The target was a LuxR family transcriptional regulator from Listeria: MNIDNICASKLKAIIISEIKNNHYETLRYVLFSEKDMTPFAVHLFWEDGNFIVNSRDERSYVVGKSFEFNSFEEAKEKFFRTLFLSVKRNRSDVEEGYQADYPSPLWQK

The starting antibody Fv, with VH and VL each numbered sequentially: VH: QITLKESGPTLVKPTQTLTLTCTVSGFSLTGYQVNWIRQPPGKALEWLGVIYRNDKKYYNAAFMSRLTITKDNSKNQVVLTMNNMDPVDTATYYCARGERLGFSYYFKYWGQGTLVTVSS VL: DIQMTQSPSSLSASVGDRVTITCKASQDINIILAWYQQKPGKAPKLLIYDATNRATGVPDRFSGSGYGTDFTFTISSLQPEDIATYFCQQAFSKPWTFGQGTKLEIK

Backbone model:
């Protein structure tokens, strides 16, 4: 079952507002477009009655597993926590001398 | 084949300085971090510190005043120095490679460990 | 420092039993938790990372779950070779800290 475009647009607006509030604008994320090939993006989308959250690698393949939620609020919480983990890991990588996944001012402390 | 091996004295007197060497094989110290972790008999593991691939060091604050970690990339050696040893420092000492997995670094490759006894 | 509290401290079970061990962090560590197996006289072996992901070569009877402060490690069907001590470890914030362990014995 597909979520309709108007409902998706409203849910996107909620997430984008929180992206701005958390200062995550430079992170790679994709909302309701599961076939988007943006490398290293964190995804939230709707599939078969569930909200799905997953992370993508440099070739946009799913890393680890997808997480399924009946509730938008739970999915949104997971999505933002995944973005937080991405920042934390990329900061650690830069600190040790690895190259970050992609450029972002958030990797600087 | 990735290996780490701890070597050094197994008996140390109180107040003396412990020096342990971790010799690595199958990987370069320019590409990976190495950690020192100890386990007192029958107790939990305690993380002592890390030396990163770029030579940055971080120490557990509980040991920071008497702990030094150095490395020699050409010799494949990481060296732990711990001053002013006390009988409570009796433990098995491990070196371990931090592995970049998922959202953090975890200890996938460990040395076999070396028991260091601190007594008169 | 983040304290890791395991329960139970020891556990006795029969071959084929489902075994569950819990670990609680003193503060939110998201999913950044590992489980290790340690057999007597040996170094720990990494089983689970990021709370739920099995390390390469780890049998699928080993699993993990949890988020935030409360984590669970499960062996779905206990085998004789699973006799060991199991530790959780947070990898969220330095200093890295470990649980005191759970000794698992066969009845």
């Amino acid at each position: 079952m597909n979520i309709d475009n108007i409902c998706a647009s409203k849910l996107k607006a909620i997430i984008i507002s929180e992206i701005k509030n958390n200062h995550y604008e430079t992170l790679r994320y994709v909302l309701f477009s599961e076939k988007d090939m943006t490398p290293f993006a964190v995804h939230l989308f709707w599939e078969d009655g569930n909200f799905i959250v997953n992370s993508r690698d440099e070739r946009s393949y799913v890393v680890g597993k997808s997480f399924e939620f009946n509730s938008f609020e739970e999915a949104k919480e997971k999505f933002f926590r995944t973005l937080f983990l991405s920042v934390k890991r990329n900061r650690s990588d830069v600190e040790e001398g690895y190259q970050a996944d992609y450029p972002s001012p958030l990797w600087q402390k | 084949q990735i290996t780490l091996k701890e070597s050094g004295p197994t008996l140390v007197k109180p107040t003396q300085t412990l020096t342990l060497t971790c010799t690595v094989s199958g990987f370069s110290l320019t590409g990976y971090q190495v950690n020192w972790i100890r386990q007192p008999p029958g107790k939990a593991l305690e993380w002592l510190g890390v030396i990163y691939r770029n030579d940055k060091k971080y120490y557990n604050a509980a040991f920071m005043s008497r702990l030094t970690i150095t490395k020699d990339n050409s010799k494949n050696q990481v060296v732990l120095t711990m001053n002013n040893m006390d009988p409570v420092d009796t433990a098995t000492y491990y070196c371990a490679r931090g592995e970049r997995l998922g959202f953090s670094y975890y200890f996938k490759y460990w040395g076999q460990g070396t028991l260091v006894t601190v007594s008169s | 420092d983040i304290q890791m509290t395991q329960s139970p401290s020891s556990l006795s079970a029969s071959v084929g039993d489902r075994v569950t061990i819990t670990c609680k962090a003193s503060q939110d560590i998201n999913i950044i938790l590992a489980w290790y197996q340690q057999k007597p006289g040996k170094a720990p072996k990494l089983l689970i990372y990021d709370a739920t992901n099995r390390a390469t070569g780890v049998p699928d009877r080993f699993s993990g779950s949890g988020y935030g402060t409360d984590f669970t490690f499960t062996i779905s069907s206990l085998q004789p070779e699973d006799i060991a001590t199991y530790f959780c470890q947070q990898a969220f914030s330095k200093p890295w800290t470990f649980g005191q362990g759970t000794k698992l014995e066969i009845k």

All structures and effects on binding were computed predictions, not measurements.

With VH G31A, in CDR-H1, the binder was predicted to hold the target about as firmly, so the starting design stayed. Glycine and alanine both hydrogen-bonded to target Tyr98 through their backbone, a contact that needs no particular side chain.

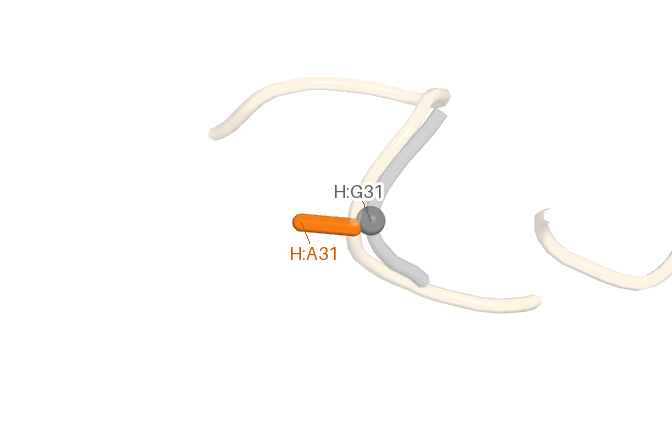
VH G31A, with the old side chain gray and the new orange; target residues, otherwise blue, are too distant to be drawn. These views use one predicted model apiece and draw its polar contacts as dashes; the text follows the consensus of the predictions, so the two can differ.

The next mutant carried VH Y52T, in CDR-H2, and the computed verdict was stronger binding. Tyrosine had rested against target Glu95 and Glu96, whereas the smaller threonine touched only Glu96. VH Tyr105 gained packing against that glutamate, while VH Gln33 and Tyr58 lost some contacts. These shifts did not clearly explain the gain, but the swap was carried forward.

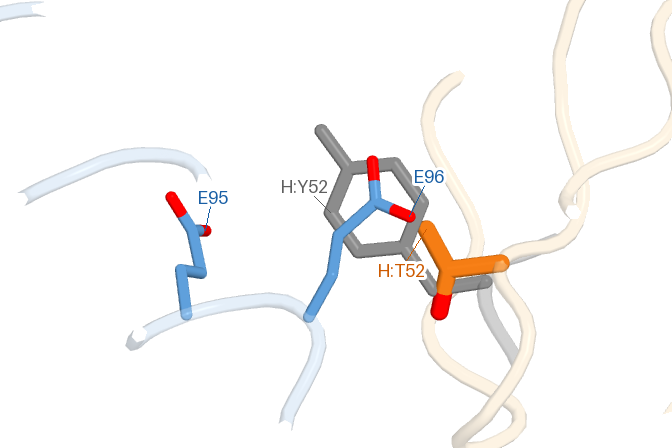
VH Y52T beside target Glu95 and Glu96.

When VH Y58R was introduced into the best design so far, predicted binding weakened. This CDR-H2 position traded a hydrogen bond to target Glu95 for a salt bridge. Pairing opposite charges does not always repay the cost of stripping water from them, which may explain why tyrosine fared better.

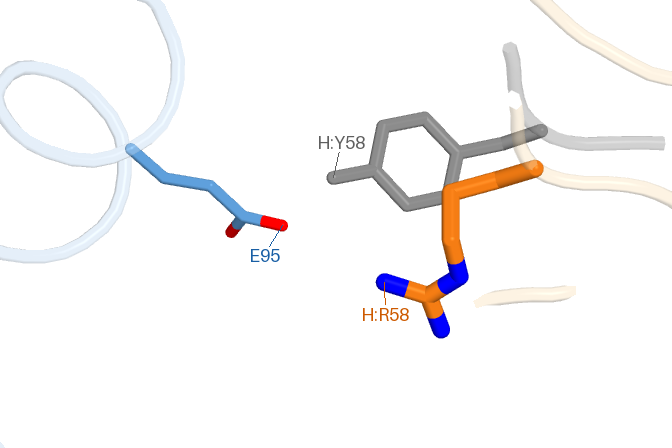
VH Y58R beside target Glu95.

With VH R53F+R100F, the modelled hold on the target was far weaker. In CDR-H2, VH Arg53 had hydrogen-bonded to the backbone of target Glu96 and Gly97, while in CDR-H3, VH Arg100 had formed a salt bridge with target Asp93. A phenylalanine side chain can do neither. The mutant could not be placed reliably, and neither swap could be blamed alone.

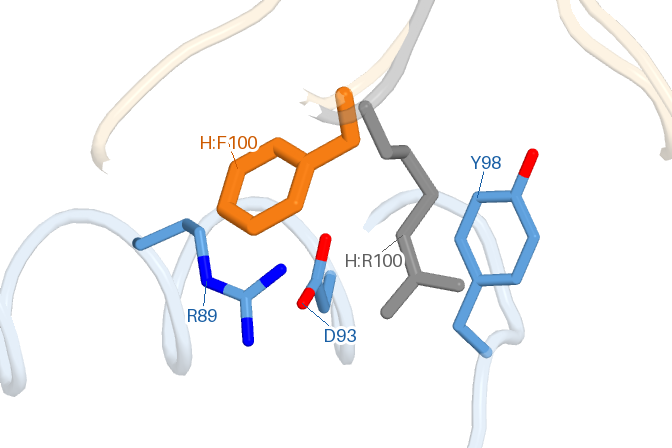
VH R100F, laid onto the earlier design's pose, with target Arg89, Asp93 and Tyr98.

For VH Y105T + VL F92I, one swap in each CDR3, the prediction was neutral, and neither was kept. Threonine gave up the tyrosine's hydrogen bond to target Asp93 and its packing against Glu96 and Tyr98. Isoleucine preserved the contacts with target Lys88 but lost Phe84. Why these losses cost so little was unclear.

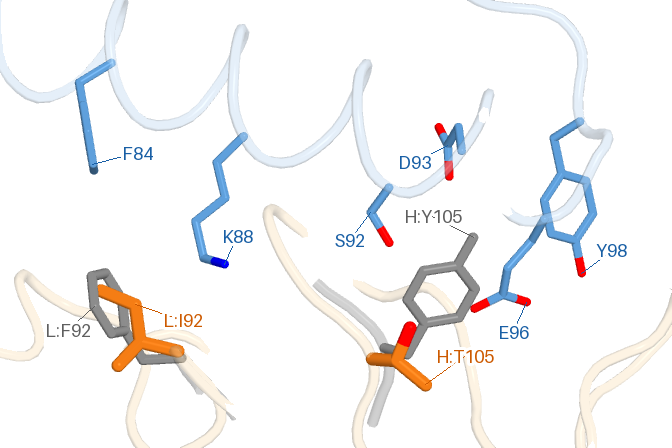
VH Y105T + VL F92I among target Phe84, Lys88, Asp93, Glu96 and Tyr98.

When VL N30W was placed in CDR-L1, predicted binding fell sharply. Asparagine had touched target Leu85, and tryptophan reached Arg81 and Phe84 as well. The bulky ring may have crowded this helix, since touching more residues need not mean fitting better.

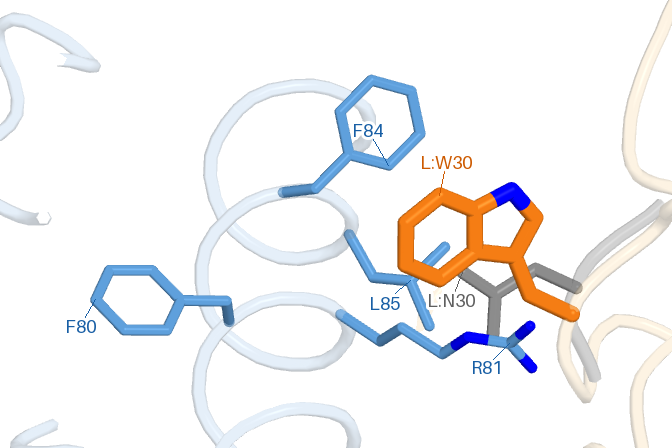
VL N30W beside target Phe80, Arg81, Phe84 and Leu85.

With VH F103V, in CDR-H3, the binder was expected to hold less firmly. Phenylalanine had covered target Leu85 and Ser86, but valine reached only Leu85. VH Asn54 also lost its contacts with target Glu95 and Glu96. New contacts elsewhere, including a salt bridge from VL Lys94 to target Glu95, apparently did not compensate.

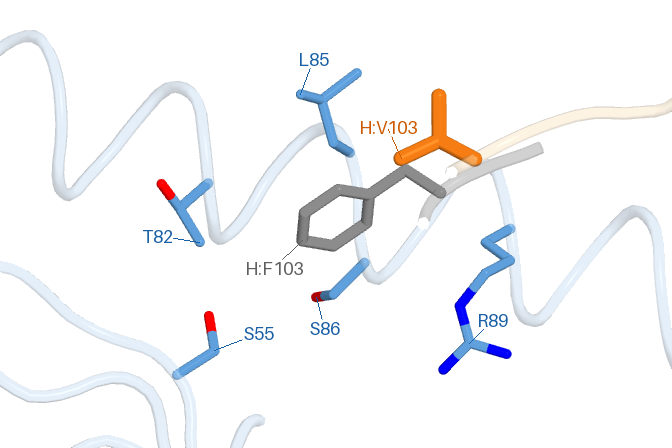
VH F103V near target Leu85, Ser86 and Arg89.

The mutant VH Q33Y+F103L was computed to be strongly destabilizing for binding. VH Gln33, in CDR-H1, had hydrogen-bonded to target Glu96, and VH Phe103 had lain against target Leu85 and Ser86. No dependable arrangement of the complex emerged, leaving the new contacts and each swap's share of the loss unknown.

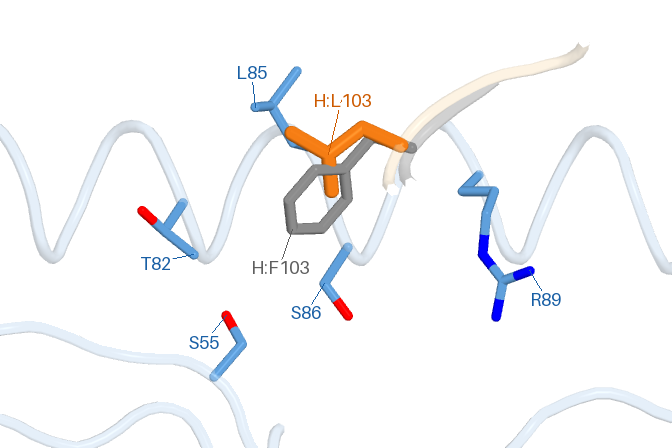
VH F103L, superimposed on the earlier design's pose, near target Leu85, Ser86 and Arg89.

When VH T52N entered the best design so far, modelled binding weakened. Asparagine touched target Glu96 just as threonine had. Nearby, VH Tyr58 gained packing against target Glu95, but VH Lys56 lost its hydrogen bond to that residue's backbone, so the cost may have been indirect.

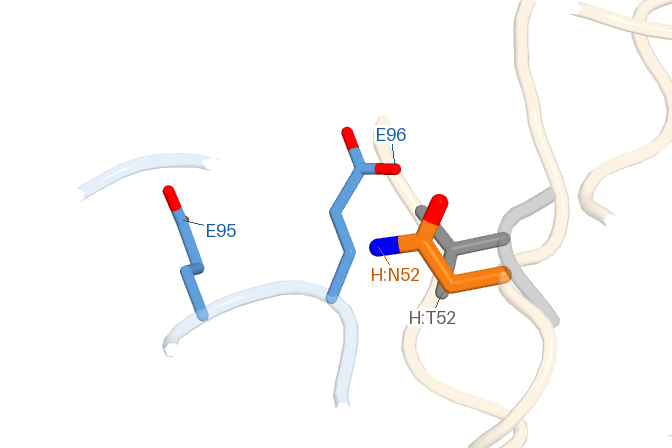
VH T52N beside target Glu95 and Glu96.

With VH Y32L, in CDR-H1, the predicted hold was about the same, and the swap was set aside. Both side chains only grazed target Tyr98, suggesting that this position contributed little to the interface.

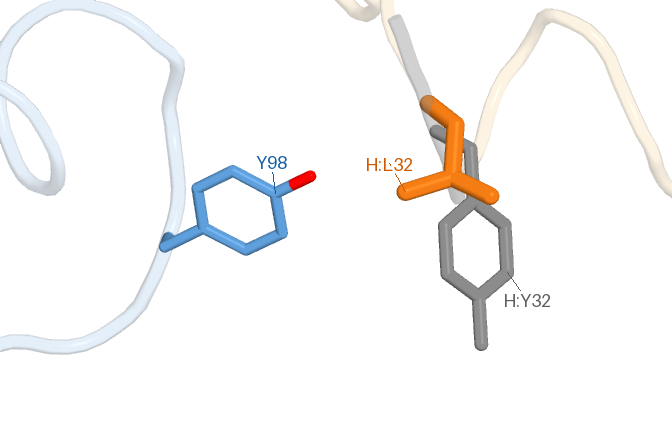
VH Y32L near target Tyr98.

For VH R53W, the computed verdict was much weaker binding. Tryptophan kept a hydrogen bond to the backbone of target Glu96 and lay against Gly97 and Tyr98, but lacked arginine's bond to the Gly97 backbone. Neighbouring VH Asn54 lost its contacts with target Glu95 and Glu96. The rigid ring probably disturbed CDR-H2 more than a new salt bridge from VL Lys94 to target Glu96 could offset.

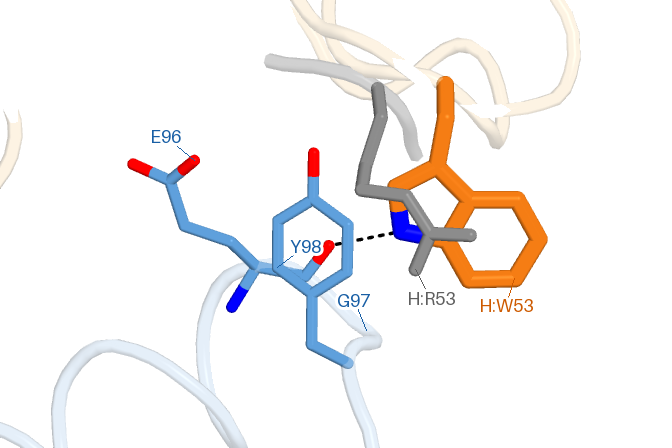
VH R53W beside target Glu96, Gly97 and Tyr98.

When VH Y105R was introduced, predicted binding improved, and this mutant became the best design so far. Tyrosine had hydrogen-bonded to target Asp93 and leaned on Glu96 and Tyr98. Arginine instead formed salt bridges with both Asp93 and Glu96 and a hydrogen bond to target Ser92. Its long, positively charged side chain seemed well suited to two acids about one helical turn apart.

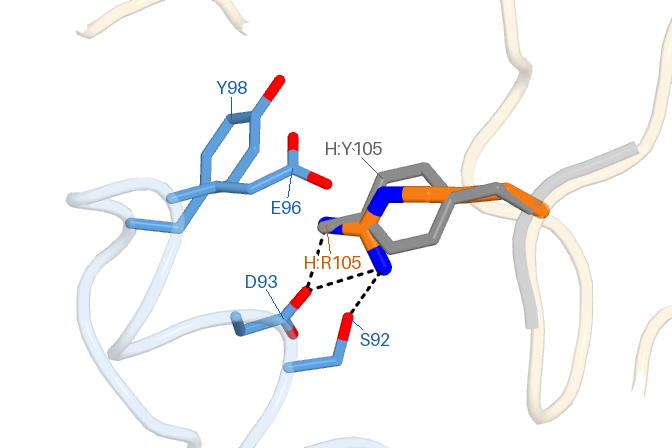
VH Y105R among target Ser92, Asp93, Glu96 and Tyr98.

With VH R100F+R105K, the binder was predicted to grip less firmly. Phenylalanine lay against target Arg89 and Asp93 but could not replace arginine's salt bridge to Asp93. Lysine retained only the bridge to target Glu96. Together the swaps removed both bridges to Asp93, a plausible cause of the decline.

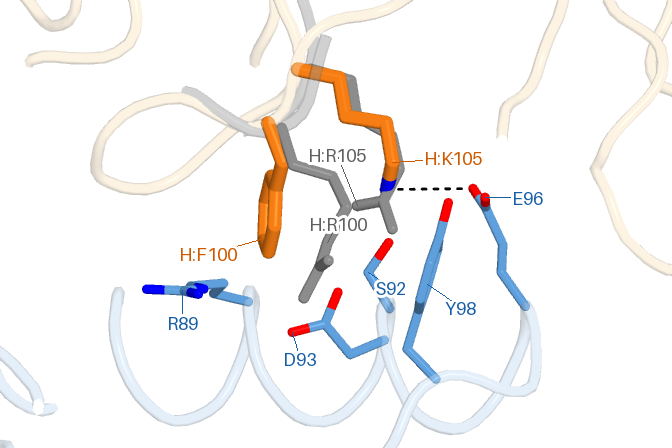
VH R100F+R105K among target Arg89, Ser92, Asp93, Glu96 and Tyr98.

The combination VH T52Y + VL D28W was computed to be neutral for binding and was not kept. The restored tyrosine touched target Glu95 as well as Glu96. In CDR-L1, tryptophan exchanged aspartate's salt bridge with target Arg81 for packing against Phe84. At target Arg89, VH Phe103 gained packing while VH Gly102 lost its backbone hydrogen bond. Gains and losses may have cancelled.

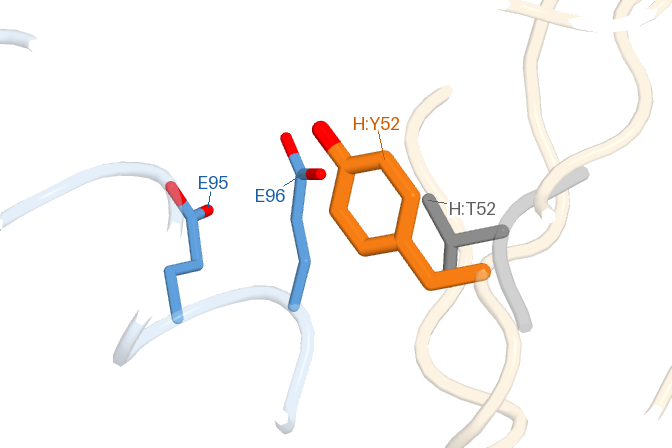
VH T52Y beside target Glu95 and Glu96.

When VH T52Y + VL T52Y went into the best design so far, modelled binding improved, and both swaps were carried forward. In CDR-L2, threonine had scarcely reached target Lys65 and Phe67, whereas tyrosine settled against both. The VH tyrosine touched target Glu96 as threonine had, and VH Arg53 and Arg105 lost their hydrogen bonds to target Glu96 and Ser92, respectively. The added VL packing offered a plausible explanation, although that swap was never tested alone.

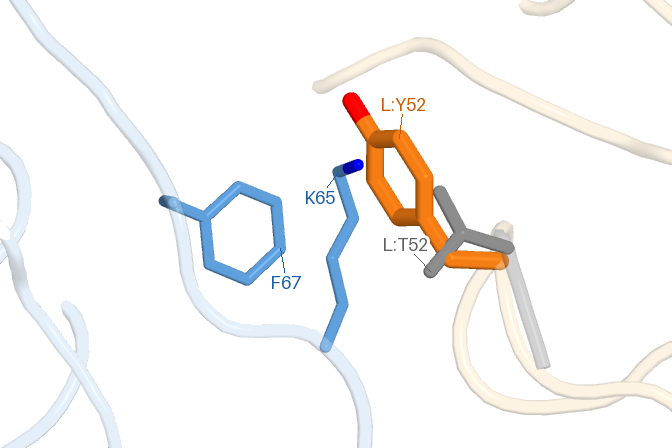
VL T52Y beside target Lys65 and Phe67.

With VH Q33Y + VL N53E, the predicted hold was far weaker, and the binder's placement became uncertain. VH Gln33 had hydrogen-bonded to target Glu96, while VL Asn53, in CDR-L2, had merely brushed target Gly64 and Lys65. Both mutants containing VH Q33Y thus fared very poorly, casting suspicion on that swap without isolating it.

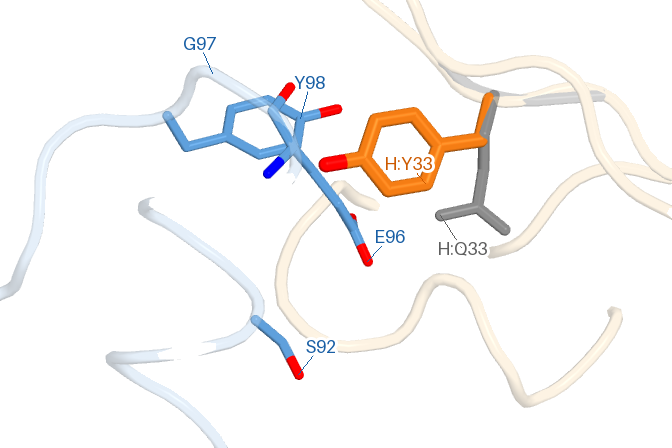
VH Q33Y, overlaid on the earlier design's pose, with target Ser92, Glu96, Gly97 and Tyr98.

For VH R53A + VL F92Y, the prediction was weaker binding. Alanine still touched target Tyr98 but lost arginine's hydrogen bond and packing at Gly97. Tyrosine kept the contacts with target Lys88 but not Phe84. Other contacts rearranged around target Tyr98, and VL Ile31 lost touch with target Leu85, so either swap could have contributed.

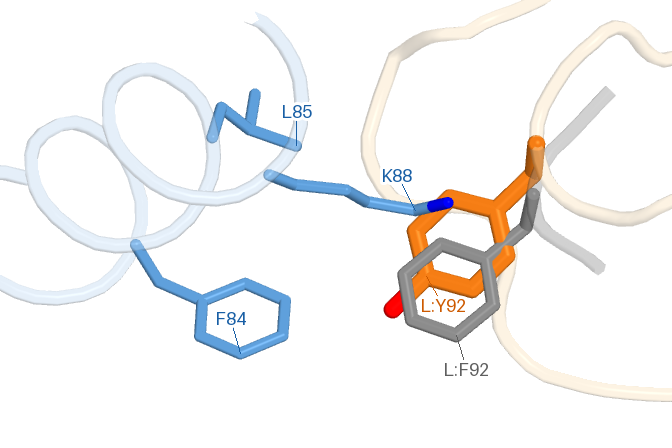
VL F92Y beside target Phe84, Leu85 and Lys88.

When VH R105W was introduced, computed binding weakened. Tryptophan hydrogen-bonded to target Asp93 and rested on Tyr98, much as tyrosine once had, but gave up the salt bridges to Asp93 and Glu96. VH Gln33 also lost its bond to target Glu96, while VH Tyr52 gained one. Charge appeared to serve this position better than aromatic bulk.

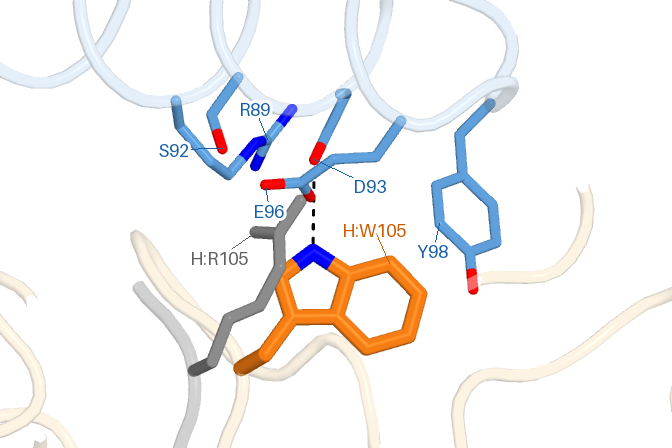
VH R105W among target Arg89, Ser92, Asp93, Glu96 and Tyr98.

The best design overall carried VH Y105R + VL T52Y, with VH position 52 back at its original tyrosine. It had a confidently modelled interface and was predicted to bind far better than the start: VH: QITLKESGPTLVKPTQTLTLTCTVSGFSLTGYQVNWIRQPPGKALEWLGVIYRNDKKYYNAAFMSRLTITKDNSKNQVVLTMNNMDPVDTATYYCARGERLGFSRYFKYWGQGTLVTVSS VL: DIQMTQSPSSLSASVGDRVTITCKASQDINIILAWYQQKPGKAPKLLIYDAYNRATGVPDRFSGSGYGTDFTFTISSLQPEDIATYFCQQAFSKPWTFGQGTKLEIK

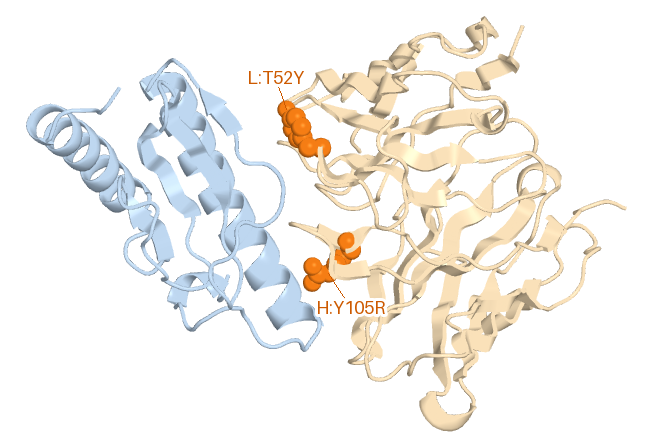
The final complex, with the target pale blue, the binder pale orange and side chains that differ from the start as orange spheres.

Against this target, the predictions favored positive charge and hydrogen bonding around its acidic patch. Arginine at VH 105 bridged target Asp93 and Glu96, supported by VH Arg100 and the polar VH Gln33. VH Arg53 and Asn54 bonded to the adjacent target backbone, while target Glu95 was better served by tyrosine than by arginine at VH 58. At VH 52, threonine beat tyrosine and asparagine as a single swap, though tyrosine was compatible with the best design.

Elsewhere, the predictions favored side chains sized to the surface: phenylalanine at VH 103 against target Leu85 and Ser86, a compact asparagine at VL 30, and probably tyrosine at VL 52 to reach target Lys65 and Phe67. They argued against tryptophan at VL 30, VH 53 or VH 105 and against shrinking VH 103 to valine. On the less certain evidence of paired swaps, they also discouraged tyrosine at VH 33 and phenylalanine at VH 100.